User: A phenylalanine on a loop stands out in this mostly helical site on a bacterial transposase. What does a minibinder need there?

The target is: MTRRKFTSKFKTKVVLEALKERHSLAELAQKYQIHPTQISSWKRDFLDGVEQVFESGKKDKRSDAEKKNDQLLKTIGELKVENDFLKDALR

The starting binder is: MSVKKLISALAKALGNSSLSSAEFKNNPEKRKKMVERIAKFFVRLFEIEGVSEKEIERFRERAEKYKDDPEKFLKYALKKLAKVLQ

Predicted complex (target, then binder):
């Protein structure tokens, strides 16, 4: 039922540290008590979400986009700093 | 993955978003909203990185100055982010 939750803010913090390349993924995983593959997934999800923020999407179906955003959050390890961006993009 | 890859992905997303398209050029409201979306994205990153509130406010002021030119604002924001992440 309850799984370890990572806020979008925390995921973004870890991704930004990883992008600076001052520490290995293994070091960051140990520091934050998460698996290195999780950081790799969050980096990938972060970059994919960035592209969606700036998409000139044809979003005339706001309720569907909100449901799609909720479904995208089901996957543990997805970087969800973009959750706020996706909801803002609908406005 | 390096800071350069993030900067490149953001620049590519800008090009793919058609910010220079005729639709954006002819619609000041869409340009202003895009600048606001860009600013929100970057402010969140700056807050996470611990950028001072004074510097973030200067960034917001720049967003207002460039509210009609999202491409120019994004270029400014990318330069700022690169500095912050160095």
């Amino acid at each position: 039922m309850t799984r370890r939750k990572f806020t979008s803010k925390f995921k973004t913090k870890v991704v930004l540290e990883a992008l600076k390349e001052r520490h290995s993924l293994a070091e960051l995983a140990q520091k934050y008590q998460i698996h290195p593959t999780q950081i790799s997934s969050w980096k990938r999800d972060f970059l994919d979400g960035v592209e969606q923020v700036f998409e000139s999407g044809k979003k005339d179906k706001r309720s569907d986009a909100e449901k799609k955003n909720d479904q995208l959050l089901k996957t543990i390890g997805e970087l969800k700093v973009e959750n706020d961006f996706l909801k803002d993009a609908l406005r | 993955m390096s800071v350069k890859k993030l900067i490149s992905a953001l620049a590519k997303a800008l090009g793919n978003s058609s910010l220079s398209s005729a639709e954006f050029k002819n619609n000041p409201e869409k340009r202003k909203k895009m600048v606001e979306r860009i600013a929100k994205f970057f402010v969140r990153l700056f807050e996470i990185e611990g950028v001072s509130e004074k510097e973030i406010e200067r960034f917001r002021e720049r967003a207002e100055k460039y509210k009609d030119d999202p491409e120019k604002f994004l270029k400014y924001a990318l330069k700022k982010l690169a500095k912050v992440l160095q």

Reply: That residue is target F54, beside a nonpolar stretch formed by target F46, L47 and V50. Every structure and change in binding here is computed, not measured. Each round mutates the template, meaning the best binder so far.

User: Binder M1 grazes target E21, and binder R44 has no steady partner. Would I regret ordering M1->L with R44->M?

Reply: Not really; predicted binding is about the same, so the template stays. Binder L1 and M44 only brush target E21 and I76, respectively. The pose shifts, and binder V3 and L85 lose their packing.

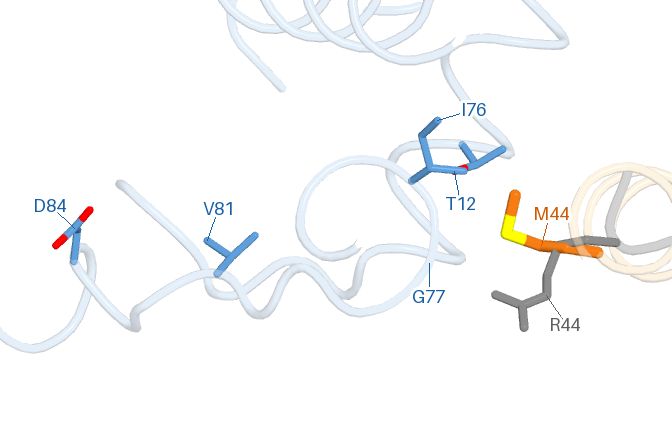
R44->M near target T12, I76 and V81, with the old side chain gray, the new one orange and target residues blue. Here and below, any dashes link polar atoms that lie close in one sampled model; the text counts only contacts that most of the models share.

User: Binder I38 rests on target F54, and binder L45 on target F46. Would I38->T with L45->R bind better or worse?

Reply: Far worse in the prediction, with no reliable pose. Polar side chains probably suit these aromatic partners poorly, though the two mutations can't be judged separately.

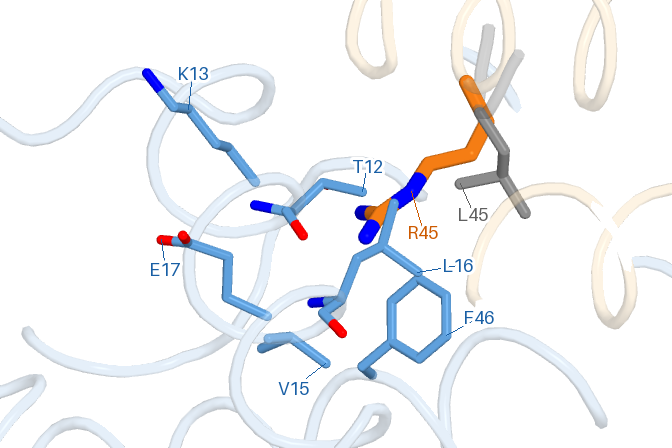
L45->R overlaid on the earlier pose, near target K13, L16 and F46.

User: Binder A13 touches target E51, binder R37 hydrogen-bonds to target V53's backbone, and binder I48 lies against target K9, T12, K13 and L16. With A13->G, R37->L and I48->E, is binding stronger or weaker?

Reply: Much weaker, as modelled, and no dependable pose emerges. Glycine may loosen the helix, leucine's side chain cannot hydrogen-bond, and glutamate may pack poorly despite the nearby lysines. Any could contribute.

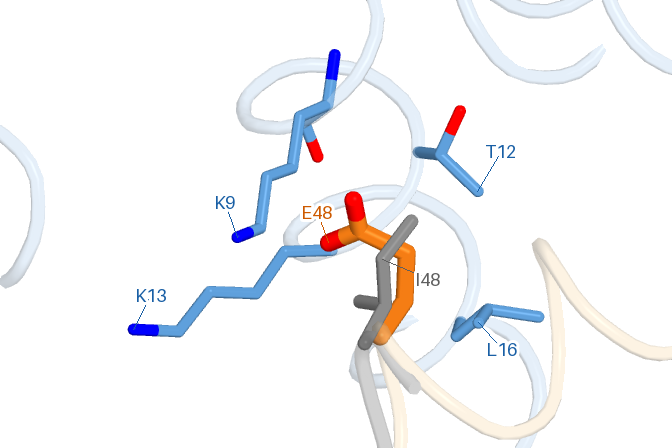
I48->E overlaid on the earlier pose, near target K9, T12, K13 and L16.

User: Binder K54, on helix 4, has no lasting target contact. Is K54->R an order I'd regret?

Reply: Not really; computed binding is comparable. The pose shifts, but arginine keeps the charge and likewise finds no partner.

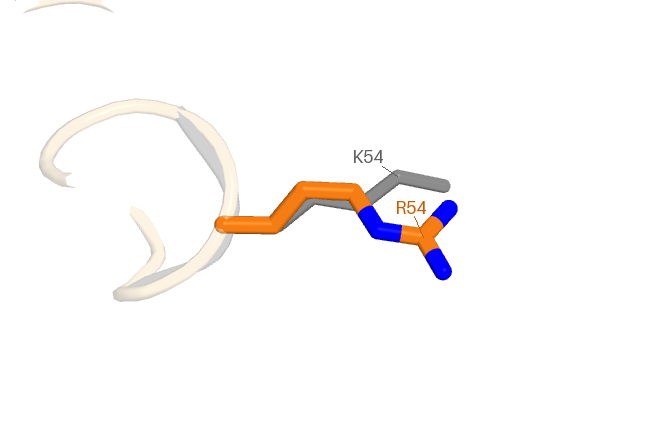
K54->R, with no target residue close enough to draw.

User: Binder A13 meets target E51, binder K40 has no steady partner, and binder I48 covers the patch around target T12. Would A13->Y, K40->V and I48->K bind better or worse?

Reply: Far worse by prediction, with no trustworthy pose. Both charges at binder position 48 now appear in heavy losses, hinting that it needs a nonpolar side chain, but tyrosine could also crowd the interface.

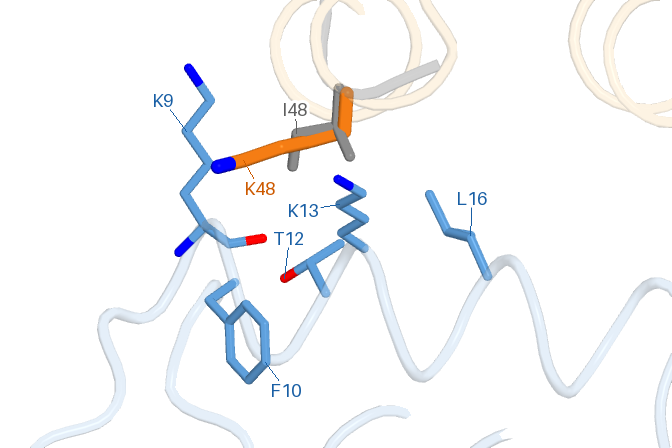
I48->K overlaid on the earlier pose, near target K9, T12, K13 and L16.

User: On helix 1, binder A9 makes no steady contact and binder L14 skims target F54. Would you call A9->V with L14->F stronger or weaker?

Reply: Stronger, as predicted, and this becomes the template. In a shifted pose, binder V9 reaches target L47 and V50, while binder F14 settles against target F54. Larger side chains plausibly cover more nonpolar surface, though neither earns the credit alone.

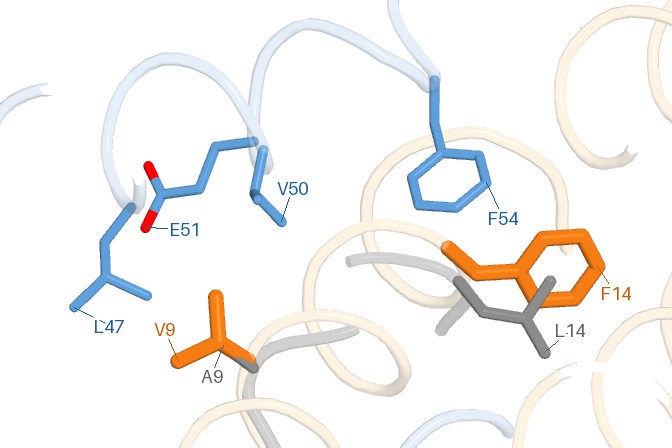
A9->V and L14->F near target L47, V50, E51 and F54.

User: Binder M1 now lies against target K43 and L47. Would I regret M1->S?

Reply: Not really; expected binding is similar, and the template stays. Serine only grazes target E21, and binder F14 leaves target F54, suggesting that the lost contacts matter little.

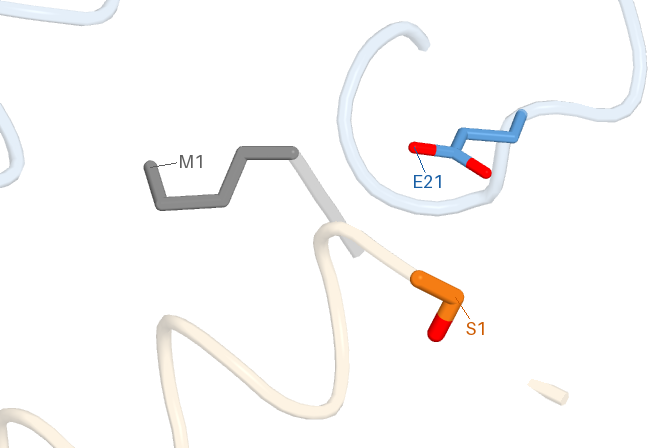
M1->S near target E21.

User: Binder M1 touches target K43 and L47, binder V9 target L47 and V50, and binder A13 target E51 and F54. Would M1->L, V9->S and A13->F bind better or worse?

Reply: Far worse in the modelling, which gives no reliable pose. Serine may forfeit valine's packing, and phenylalanine, like tyrosine earlier, may be too bulky for binder position 13.

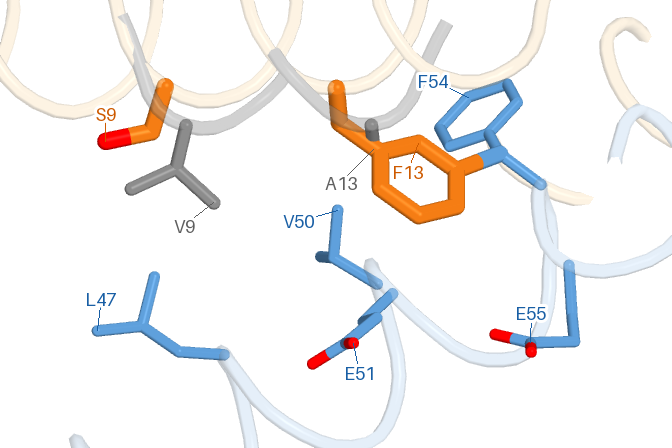
A13->F and V9->S near target L47, V50, E51 and F54.

User: Binder L6 nestles among target L19, F46 and L47, while binder I7 and L78 touch target F85. Stronger or weaker with L6->R, I7->N and L78->F?

Reply: Predicted to be much weaker, without a credible pose. Burying arginine's charge in that greasy patch is a likely cause, though the other mutations could disturb the binder's own packing.

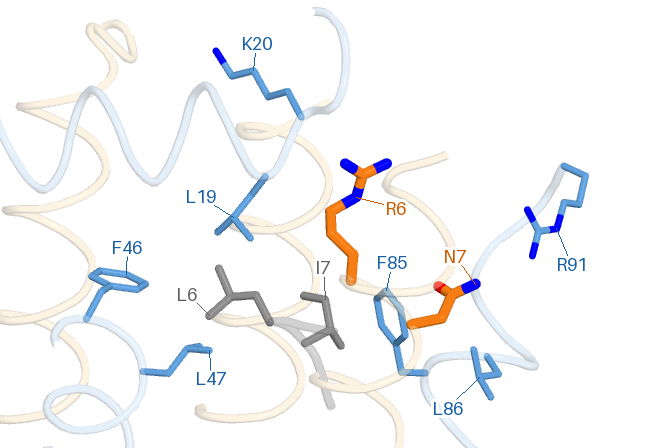
L6->R and I7->N overlaid on the earlier pose, near target L19, F46, L47 and F85.

User: Binder V9 sits on target L47 and V50. Is V9->R something I'd regret ordering?

Reply: No, it improves predicted binding and joins the template. Arginine still lies against target L47 and adds a salt bridge to target D48, while binder L45 gains contact with target L16. Arginine's long stem probably covers the nonpolar patch while its charged tip reaches the acidic rim.

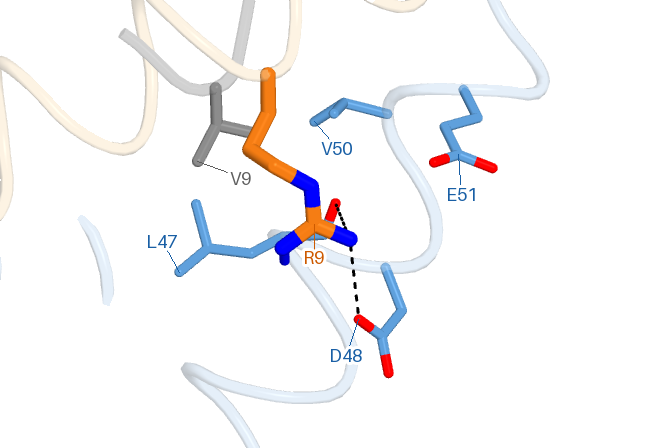
V9->R near target L47, D48, V50 and E51.

User: Binder M1 now brushes target E21, binder A11 has no steady partner, and binder R37 hydrogen-bonds to the backbone of target Q52, V53 and E55. Would M1->S, A11->R and R37->K bind better or worse?

Reply: Better, as computed, and all three are carried forward. Binder K37 leans on target F54 and bonds to target E55's backbone, while binder S1 and R11 gain no contacts. The pose shifts, bringing binder R9 and K12 against target E51, the lysine forming a salt bridge. That may outweigh packing lost by binder F14 and L45, but no single mutation can be credited.

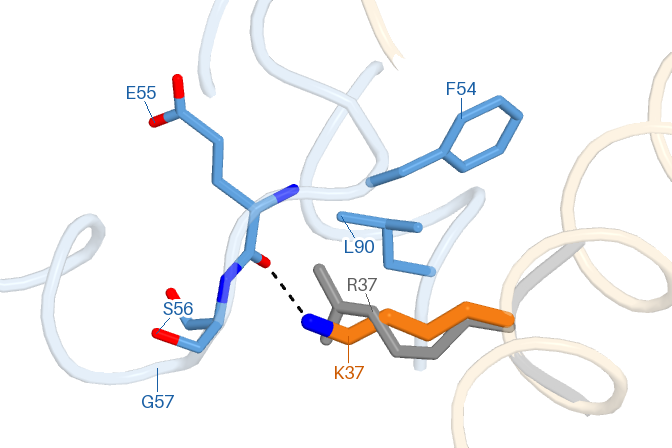
R37->K near target F54, E55 and S56.

User: Neither R44 nor E57 of the binder holds a steady target contact. Stronger or weaker with R44->S and E57->R?

Reply: Neither; predicted binding is comparable, and the template stays. The replacements also find no partners, which probably explains it.

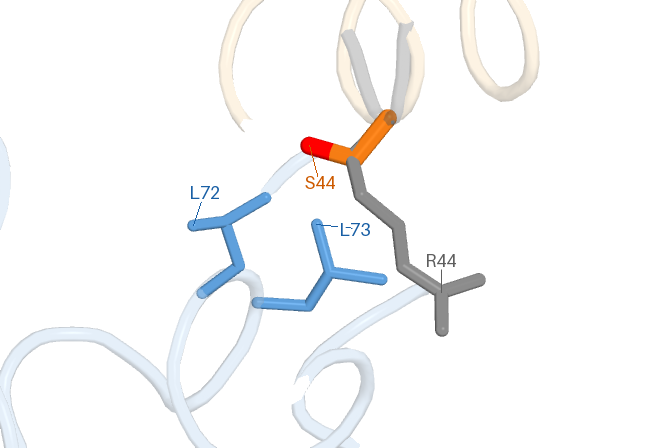
R44->S near target L72 and L73.

User: Binder S2 touches target L19 and hydrogen-bonds to target E21 and K43. Binder A13 meets target E51 and F54, and binder L74 just reaches that ring. Would I regret S2->E, A13->G and L74->F?

Reply: Not really; modelled binding holds level, so none is kept. Binder E2 forms a salt bridge with target K43 but sits near the like-charged target E21. Binder F74 gains packing on target F54 as binder G13 loses most of its own, and binder V3 and K37 also give up contacts. Gains and losses may cancel.

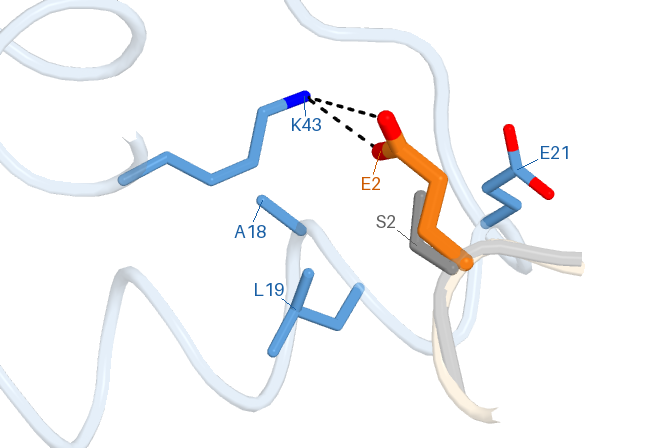
S2->E near target L19, E21 and K43.

User: Binder L10 and S17 both press against target F54. Would L10->M with S17->K bind better or worse?

Reply: Far worse, the prediction says. Binder M10 touches target V50 and F54, while binder K17 lies on target E55 instead of the ring. Helix 3 gains some packing, but binder S2, V3 and K5 lose contacts with target K43, L19 and L47, respectively. Either longer side chain might unseat helix 1.

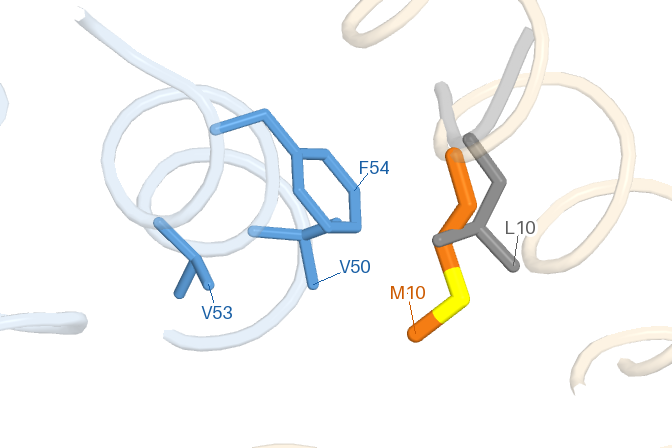
L10->M near target V50, V53 and F54.

User: Binder L74, on helix 5, only skims target F54. Is L74->F alone stronger or weaker?

Reply: Neither, by prediction, so the template stands. The two rings now meet, and binder V3 gains a backbone hydrogen bond with target L19. The contacts don't explain why no benefit follows.

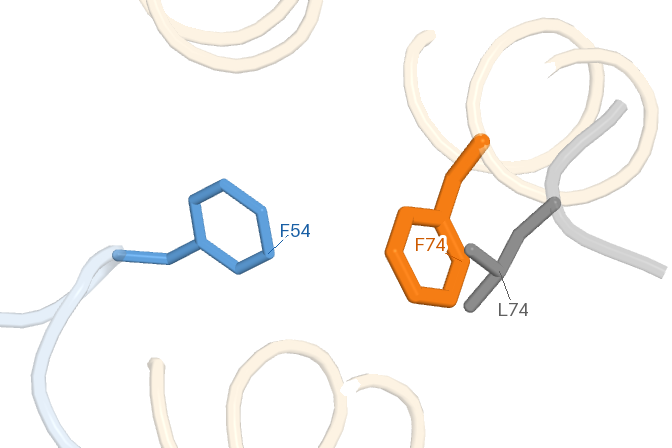
L74->F near target F54.

User: Binder S2 hydrogen-bonds to target E21 and K43. Would I regret ordering S2->E by itself?

Reply: Not really; expected binding is about the same, and serine stays. The new salt bridge to target K43 may be offset by repulsion from target E21 and by binder V3 leaving target L19.

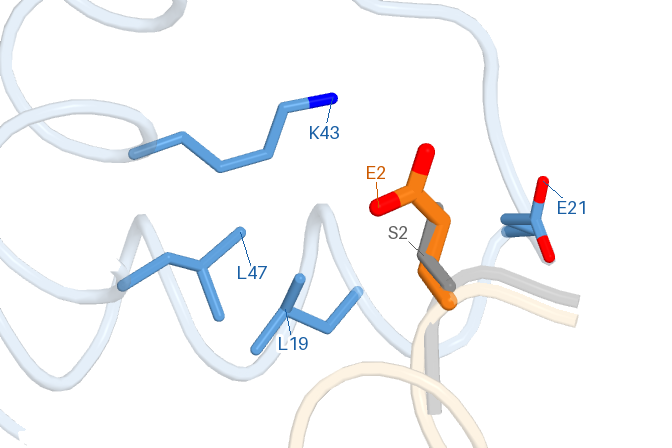
S2->E near target L19, E21, K43 and L47.

User: Binder K37 rests on target F54 and bonds to target E55's backbone. Would K37->R bind better or worse?

Reply: Neither; it is computed to be about equal, and lysine stays. Arginine touches and hydrogen-bonds to target S56 instead. Either long, basic residue seems to suit this loop, so R37->K alone probably doesn't explain the earlier gain.

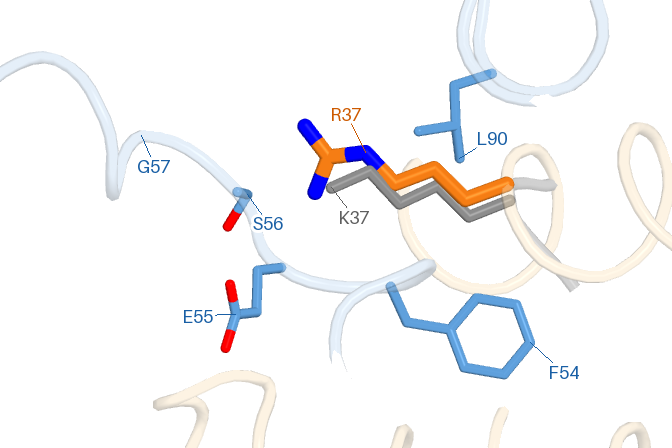
K37->R near target F54, E55 and S56.

User: Binder F41 lies among target V50, V53, F54 and A89. Would F41->M make a stronger or weaker binder?

Reply: A much weaker one, as modelled. Methionine keeps target V53 and F54 but loses the others. Binder F14 regains target F54, yet binder R9 and K12 lose their packing on target E51, and the lysine's salt bridge goes too. The broad, rigid ring probably fills this hollow better than a flexible chain.

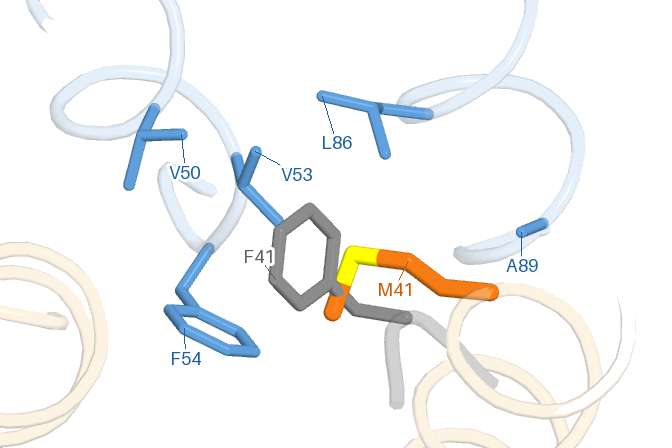
F41->M near target V50, V53, F54 and A89.

User: Which design comes out best overall?

Reply: The template carrying M1->S, A9->R, A11->R, L14->F and R37->K, predicted to bind far better than the start, with a confidently modelled interface.

Its sequence is: SSVKKLISRLRKAFGNSSLSSAEFKNNPEKRKKMVEKIAKFFVRLFEIEGVSEKEIERFRERAEKYKDDPEKFLKYALKKLAKVLQ

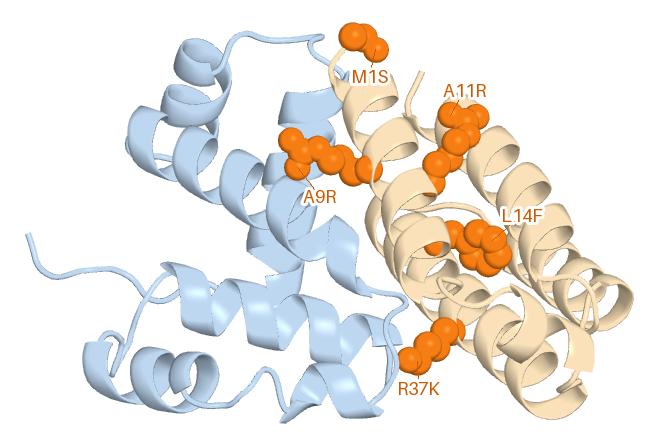
The whole final complex, with the target pale blue, the binder pale orange and side chains that differ from the start as orange spheres.

User: What does this target want from a binder?

Reply: The predictions favor a nonpolar center with charged partners at its rim. Binder L10, A13, S17, M34, K37, I38 and F41 surround target F54, while binder L6 covers target L19, F46, L47 and V50. At the edges, binder R9 pairs with target D48 and E51, binder K12 with target E51, and binder E49 with target K20.

The clearest evidence, from single mutations, supports an aromatic ring at binder position 41 and arginine at 9, with either lysine or arginine at 37. Less certainly, combined mutations favor keeping binder position 13 small, retaining L10 and S17, and avoiding polar or charged residues at 6, 7, 38, 45 and 48. An extra ring at binder position 74 or an acid at 2 adds a contact without any predicted benefit.